Biochemist: Which surface of the target does the binder cover?

Structural biologist: The target is CymR, a helix-turn-helix transcriptional regulator from Planctomycetia. The binder lays two helices over a mostly helical patch, where exposed hydrophobic side chains sit among glutamines and a lysine, and reaches an arginine on a nearby loop.

Biochemist: The target sequence is: MQIPARVHYACLAMLDLASQAGAGKPVALREITQRHGIPQPFLVQILQQLKAAGWVTSTRGAQGGYSLLVRPEQLSLLDIAQQIGCGDSGCGGGDDDTPEARVLRGVWEQASEAFREALAQTRLSDLAERCSEPSETMFYI

The starting minibinder, 69 residues long, is: SREERRRMLMRQFREILRALENWLYEELRELRAEQPEGSAEFRREYADIEEEYYEMRRQLYEYFYRQMQ

Folding the sequences together gives this model.
């Protein structure tokens, strides 16, 4: 299972907005790109999709930027992945007539369900809390 | 394959370029709703929006040029 780069960038952007929400100000596009190394054109595309979902709003001007419209506890990583870019699952349509094909399809379905369940159990708020916790691992030696 | 990778990169490029064009359109639409076209503030903000669009477009071309190498 691979996480598409677009999904990863979208999760980073949503986490950034969640982490910055306490400041009471919109987050500028360049702040997100600079903090996370997201190419700016890709972030523009992603933010348009997040706005279309109703999760993010934008404000123009010198004090403008992006803000969450949803509470972080209301979204899972699965919600973000489904909005951003898993798209269709592909057609991979195999022949179901053989026992071997049916068994393999069952295995792939189980793996896919486990993957979706893992993403569904992960709330944006839980990740934001983990990012705000103090860490001793940042010390230089 | 190489040809499949190239087709995927070109689709990705076109989709992001379209997103940049939509961004430009929306920014200009909102600017026109906020400021008279003849004002100094409109002209300044218009130039800033255009500059940002062309910088993003340059980054996009540069990224995909590298991927095509």
């Amino acid at each position: 299972m691979q996480i598409p780069a677009r999904v990863h960038y979208a999760c980073l952007a949503m986490l950034d907005l969640a982490s910055q929400a306490g400041a009471g100000k919109p987050v500028a596009l360049r702040e997100i790109t600079q903090r996370h190394g997201i190419p700016q054109p890709f972030l523009v595309q992603i933010l348009q999709q997040l706005k279309a979902a109703g999760w993010v709003t934008s404000t123009r001007g010198a004090q403008g930027g992006y803000s969450l419209l949803v509470r972080p506890e209301q979204l899972s990583l699965l919600d973000i992945a489904q909005q951003i870019g898993c798209g269709d699952s592909g057609c991979g349509g195999g022949d179901d007539d053989t026992p071997e094909a049916r068994v393999l399809r069952g295995v792939w379905e189980q793996a896919s369900e486990a993957f979706r369940e893992a993403l569904a159990q992960t709330r944006l708020s839980d990740l934001a809390e983990r990012c705000s916790e103090p860490s001793e691992t940042m010390f230089y030696i | 394959s190489r040809e499949e990778r190239r087709r995927m990169l070109m689709r990705q490029f076109r989709e992001i370029l379209r997103a940049l064009e939509n961004w430009l359109y929306e920014e200009l639409r909102e600017l026109r709703a906020e400021q008279p076209e003849g004002s100094a503030e409109f002209r300044r903000e218009y130039a800033d929006i255009e500059e940002e669009y062309y910088e993003m477009r340059r980054q996009l071309y540069e990224y995909f040029y590298r991927q095509m190498q």

How firm is the evidence?

Structural biologist: However plausible they seem, the structures and binding effects are all computed, with nothing measured. Each trial mutates the parent, meaning the best binder so far, and is compared with it.

Biochemist: What does Asn22→Asp/Glu52→Asp do to the starting design?

Structural biologist: The modelled interaction is about the same, so the parent stays. Position 22, in the binder's first helix, only grazes target Gln48 either way. In the second helix, shortening Glu52 loses its hydrogen bond to target Gln40, which suggests that bond is dispensable.

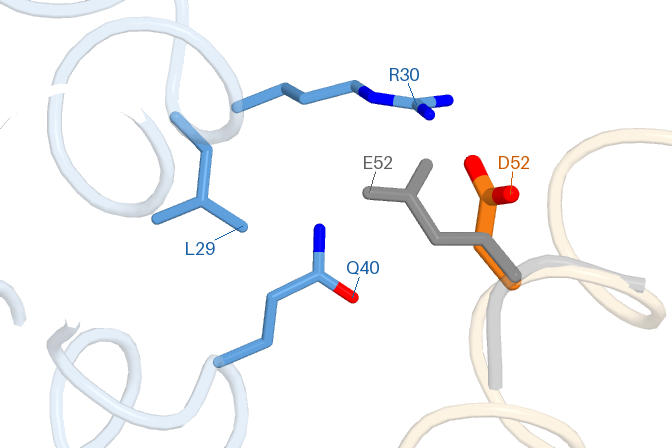
Glu52→Asp near target Leu29, Arg30 and Gln40, with the old side chain in gray, the new in orange and target residues in blue. Here and below, any dashes link polar atoms that lie close in one sampled model; some don't hold up in repeat predictions, and the text doesn't count them.

Biochemist: How about Ala19→Gln/Glu45→Tyr/Glu52→Tyr?

Structural biologist: That is far less likely to bind, by the model, and has no reliable docked structure. In the parent, Ala19 rests against target Gln45 and hydrogen-bonds through its backbone to target Gln48, while binder Glu45 forms a salt bridge with target Arg60. Added bulk or lost negative charge could be responsible.

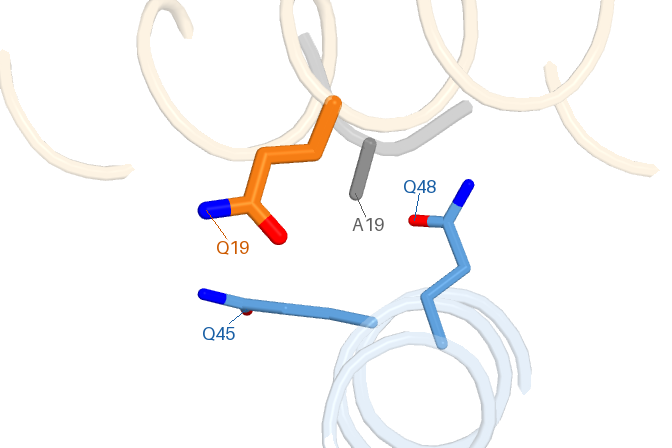
Ala19→Gln beside target Gln45 and Gln48.

Biochemist: And Ile16→Tyr/Glu27→Asp/Ile49→Trp?

Structural biologist: The modelled interaction gets much weaker, with no trustworthy placement of the binder. The parent's Ile16 sits on target Pro41 and Phe42, Glu27 lies against target Arg60, and Ile49 brushes that arginine. Two large rings may crowd the interface, though shortening Glu27 could matter too.

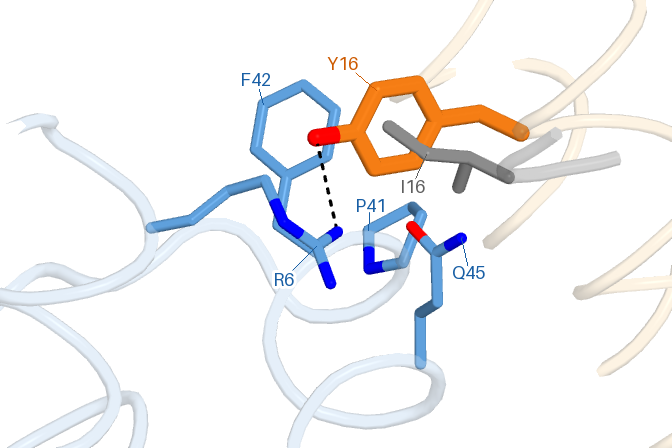
Ile16→Tyr with target Arg6, Pro41, Phe42 and Gln45.

Biochemist: What happens with Trp23→Lys/Met56→Leu?

Structural biologist: The modelled interaction gets stronger, and this becomes the parent. Lys23 still touches target Val44, as tryptophan did, presumably through its hydrocarbon stem. In the second helix, Leu56 keeps methionine's contacts with target Gln40 and Val44 and adds Pro41.

Elsewhere, binder Glu26 and Glu30 gain salt bridges to target Lys51 and Arg60 respectively, and binder Gln59 hydrogen-bonds to target Gln40, while Ala19 loses its backbone bond. Removing the bulky ring may let the helices settle differently, but neither mutation is tested alone.

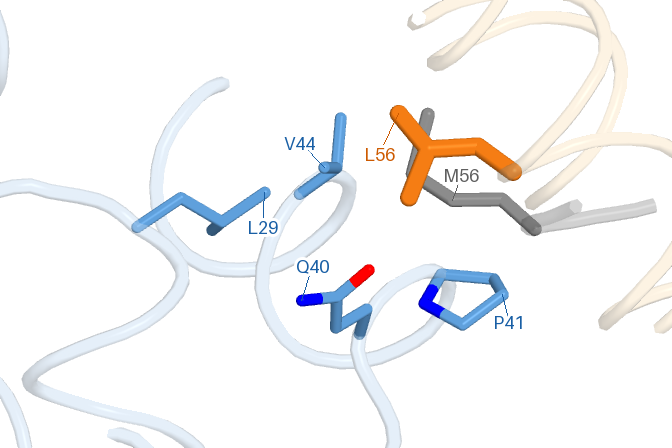
Met56→Leu among target Leu29, Gln40, Pro41 and Val44.

Biochemist: On that parent, what about Glu26→Asp/Gln35→His?

Structural biologist: By the model, binding is about as likely as before, and the parent is kept. The shorter Asp26 gives up the salt bridge to target Lys51 and just skims target Gln48, so that bridge appears optional. Position 35, in the binder's loop, has no lasting target contact with either residue.

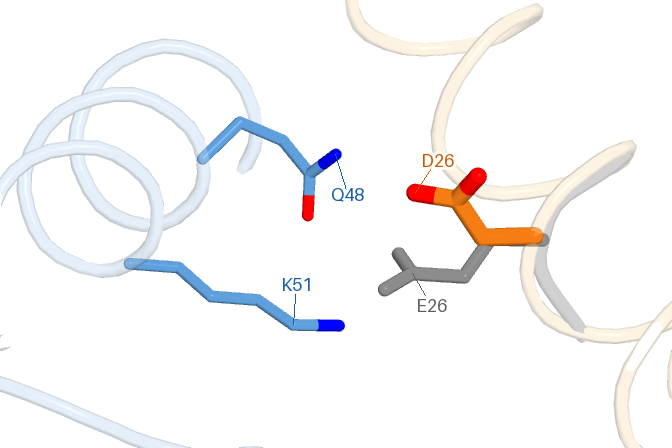
Glu26→Asp near target Gln48 and Lys51.

Biochemist: What comes of Glu34→Leu/Glu45→Asp?

Structural biologist: A much weaker modelled interaction. Both glutamates, one from each binder helix, pair with target Arg60 in the parent. Asp45 keeps its salt bridge, but uncharged Leu34 hardly meets the arginine, and binder Glu30 loses its bridge too. I infer that the arginine is best held by several carboxylates together.

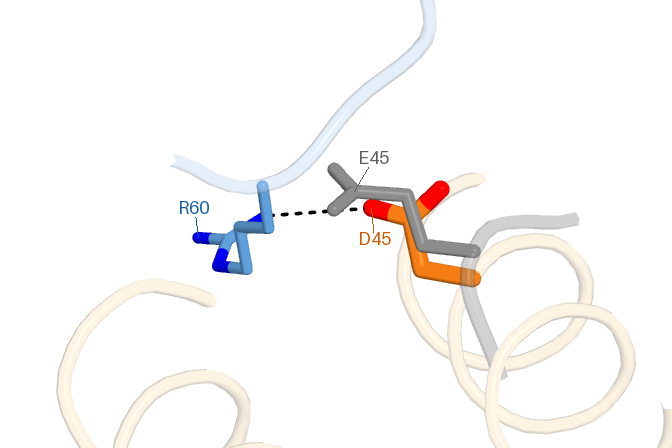
Glu45→Asp beside target Arg60.

Biochemist: How does Glu15→Gly/Glu30→Lys/Glu45→Ser fare?

Structural biologist: The model makes it far less likely to bind and cannot place it with confidence. Two of the binder's salt-bridge partners for target Arg60 are gone, and Lys30 could repel that arginine. Glu15 has only a glancing contact with target Gln45, but glycine there may loosen the first helix.

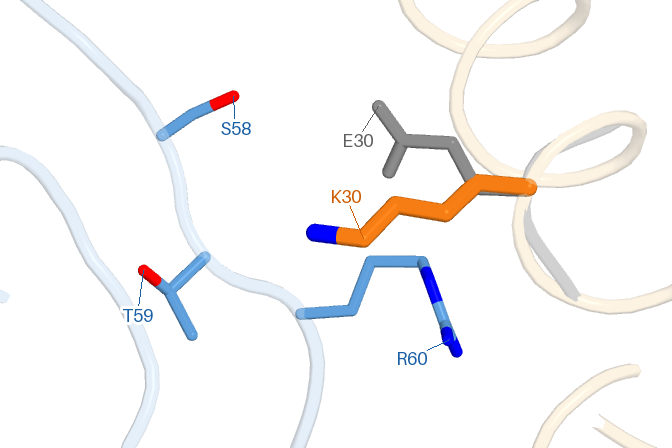
Glu30→Lys, laid onto the parent's pose, with target Ser58, Thr59 and Arg60.

Biochemist: And the pair Glu34→Lys/Leu60→Lys?

Structural biologist: Again the modelled interaction weakens sharply, and no dependable complex emerges. Lys34 reverses the charge of a partner of target Arg60. In the binder's second helix, Lys60 puts a charge where leucine covers the nonpolar ring of target Pro41. Either could be costly.

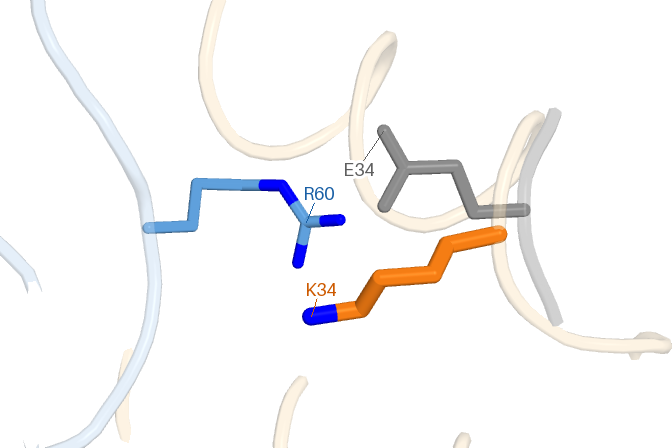
Glu34→Lys, laid onto the parent's pose, near target Arg60.

Biochemist: What does Ile16→Val/Asn22→Glu/Glu50→Met give?

Structural biologist: A design more likely to bind, by the model, so all three mutations pass into the new parent. Val16 stays on target Pro41 and Phe42 while dropping isoleucine's contact with target Gln45. Glu22 hydrogen-bonds to target Gln48, which the shorter asparagine only grazed. Position 50 makes no regular target contact before or after. The new bond is a plausible contributor, though the credit cannot be divided.

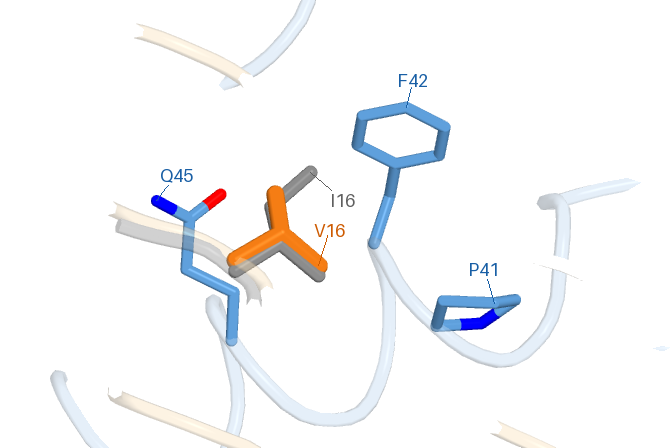
Ile16→Val against target Pro41, Phe42 and Gln45.

Biochemist: From there, what about Glu27→Gln/Leu60→Ile?

Structural biologist: It is much less likely to bind, by the model, and its docking is uncertain. Gln27 removes a negative charge that lies against target Arg60. Ile60 branches closer to the backbone than leucine, which may spoil the fit on target Pro41 or strain the helix. Both look conservative, and I cannot say which matters more.

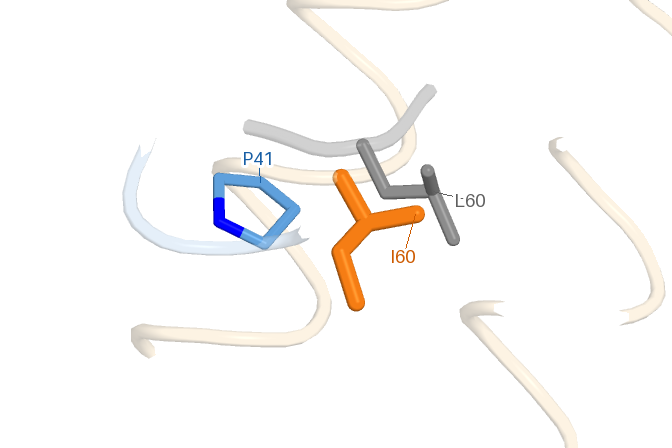
Leu60→Ile next to target Pro41.

Biochemist: And Glu30→Asp/Glu41→Gln?

Structural biologist: The modelled interaction is essentially unchanged, and the parent stands. Asp30 loses glutamate's packing and salt bridge with target Arg60, retaining only a light touch. Binder position 41 has no persistent target contact either way, and Val16 picks up target Gln45. This bridge seems expendable, perhaps because the negative charge and the other acidic partners remain.

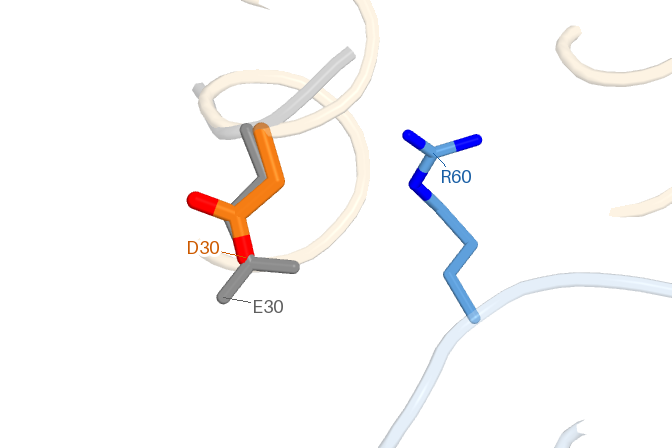
Glu30→Asp near target Arg60.

Biochemist: What is the result of Tyr25→Asp/Ala33→Lys/Tyr65→His?

Structural biologist: The modelled interaction gets weaker. None of these binder positions steadily touches the target, before or after, and the only loss is the packing of binder Glu30 against target Arg60. The contacts do not really explain it, though aspartate, a poor helix former, might unsettle the first helix.

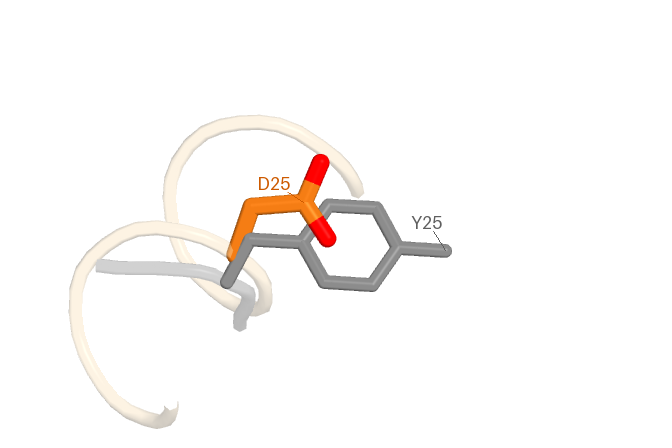
Tyr25→Asp, with no target residue close enough to be drawn.

Biochemist: How about Glu22→Asp/Gln59→Ala/Phe64→Lys?

Structural biologist: Binding becomes less likely, by the model. Asp22 no longer hydrogen-bonds to target Gln48. Ala59 still touches target Pro41 but cannot make glutamine's bond to target Gln40. Lys64 abandons the contact with target Phe42 that the aromatic ring provides. Each mutation removes something, so the cost may be shared.

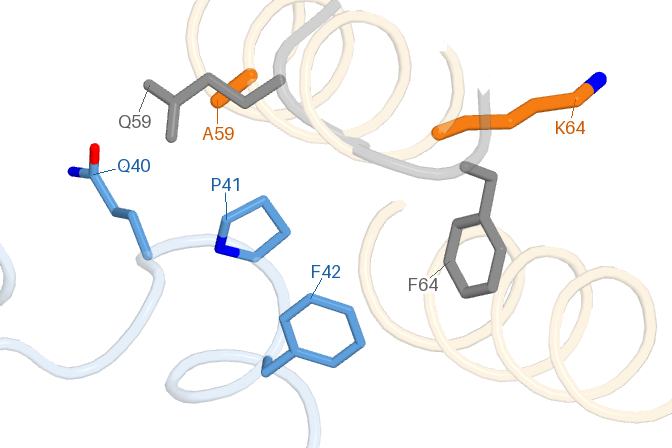
Gln59→Ala and Phe64→Lys with target Gln40, Pro41 and Phe42.

Biochemist: What about Gln12→Leu/Glu15→Ser/Leu20→Tyr?

Structural biologist: The modelled interaction is far weaker. Leu12 stays on target Phe42, Ser15 turns a glancing contact with target Gln45 into a hydrogen bond, and Tyr20 keeps leucine's contacts with target Pro41 and Val44. However, binder Lys23 and Leu56 come off Val44, and binder Gln59 comes off Pro41, although binder Tyr63 gains it. The larger ring at 20 may prop the surfaces apart.

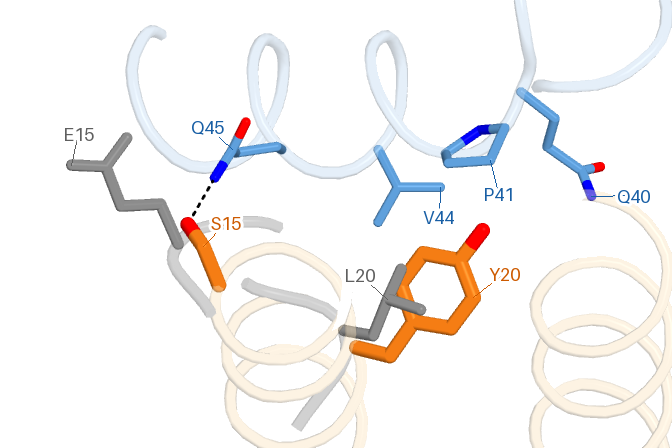
Leu20→Tyr and Glu15→Ser with target Gln40, Pro41, Val44 and Gln45.

Biochemist: And Glu22→Met/Glu26→Met/Glu27→Thr?

Structural biologist: By the model, this one is far less likely to bind. The methionines forfeit both glutamates' hydrogen bonds to target Gln48, plus Glu26's salt bridge to target Lys51. Thr27 still lies against target Arg60, but without a charge, and binder Glu30 stops packing there. Ala19 regains its backbone bond to Gln48 and Leu56 its contact with target Pro41, apparently too little to offset three lost carboxylates on a polar, positive surface.

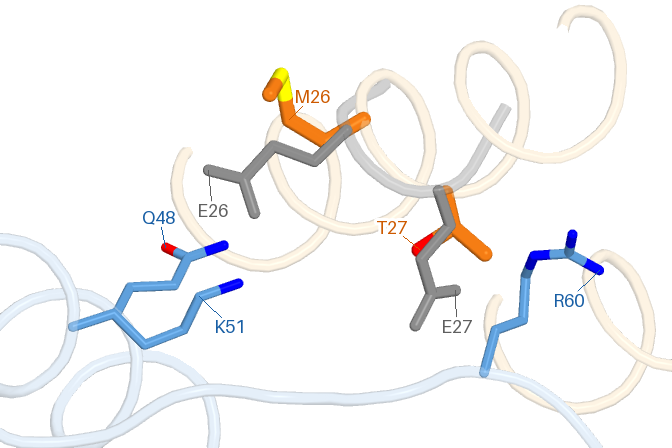
Glu26→Met and Glu27→Thr with target Gln48, Lys51 and Arg60.

Biochemist: What does Gln12→Tyr/Val16→Leu do?

Structural biologist: It weakens the modelled interaction. Tyr12 loses glutamine's contact with target Phe42. Leu16 keeps target Pro41 and Phe42 and adds Gln45, yet binder Leu20 lifts off target Pro41 and Val44, and binder Lys23 also leaves Val44. The bigger side chains may displace the first helix.

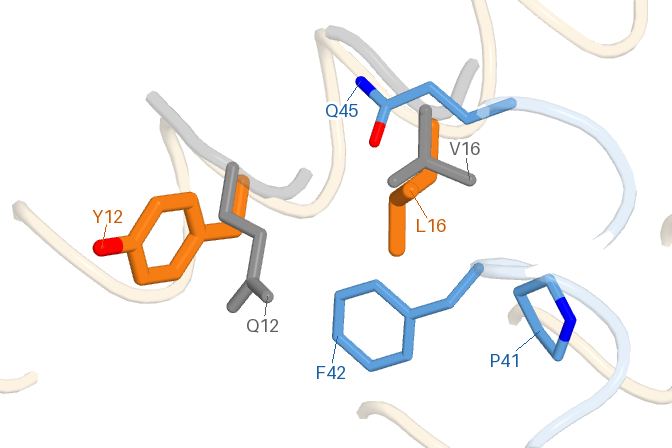
Val16→Leu and Gln12→Tyr with target Pro41, Phe42 and Gln45.

Biochemist: Which design comes out best overall?

Structural biologist: The one carrying Ile16→Val/Asn22→Glu/Trp23→Lys/Glu50→Met/Met56→Leu. It has a confidently predicted interface and is more likely to bind than the starting design, by the model.

Its sequence is: SREERRRMLMRQFREVLRALEEKLYEELRELRAEQPEGSAEFRREYADIMEEYYELRRQLYEYFYRQMQ

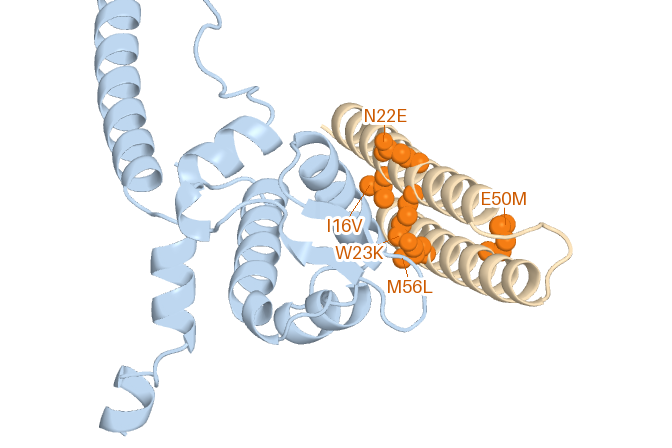
The final complex, with the target in pale blue, the binder in pale orange and side chains that differ from the start as orange spheres.

Biochemist: So what does this target want from a binder?

Structural biologist: The predictions favor a close-fitting, largely hydrophobic cover for target Pro41, Phe42 and Val44. The binder supplies compact Val16, leucines at 20, 56 and 60, the stem of Lys23, and Gln12, Tyr63 and Phe64 around Phe42. Small Ala19 fits against target Gln45.

Around that patch they favor polar side chains with enough reach: binder Gln59 for target Gln40, Glu22 and Glu26 for target Gln48 and Lys51, and glutamates at 27, 30, 34 and 45 for target Arg60. Aspartate is tolerated at 26 or 30, whereas every variant altering 27, 34 or 45 has a much weaker predicted interaction.

They disfavor stripping or reversing that negative charge, placing aromatic rings at binder positions 12, 16 or 20, and putting lysine at 60 or 64. Because the mutations always come in groups, these preferences are firmer as a pattern than for any single residue.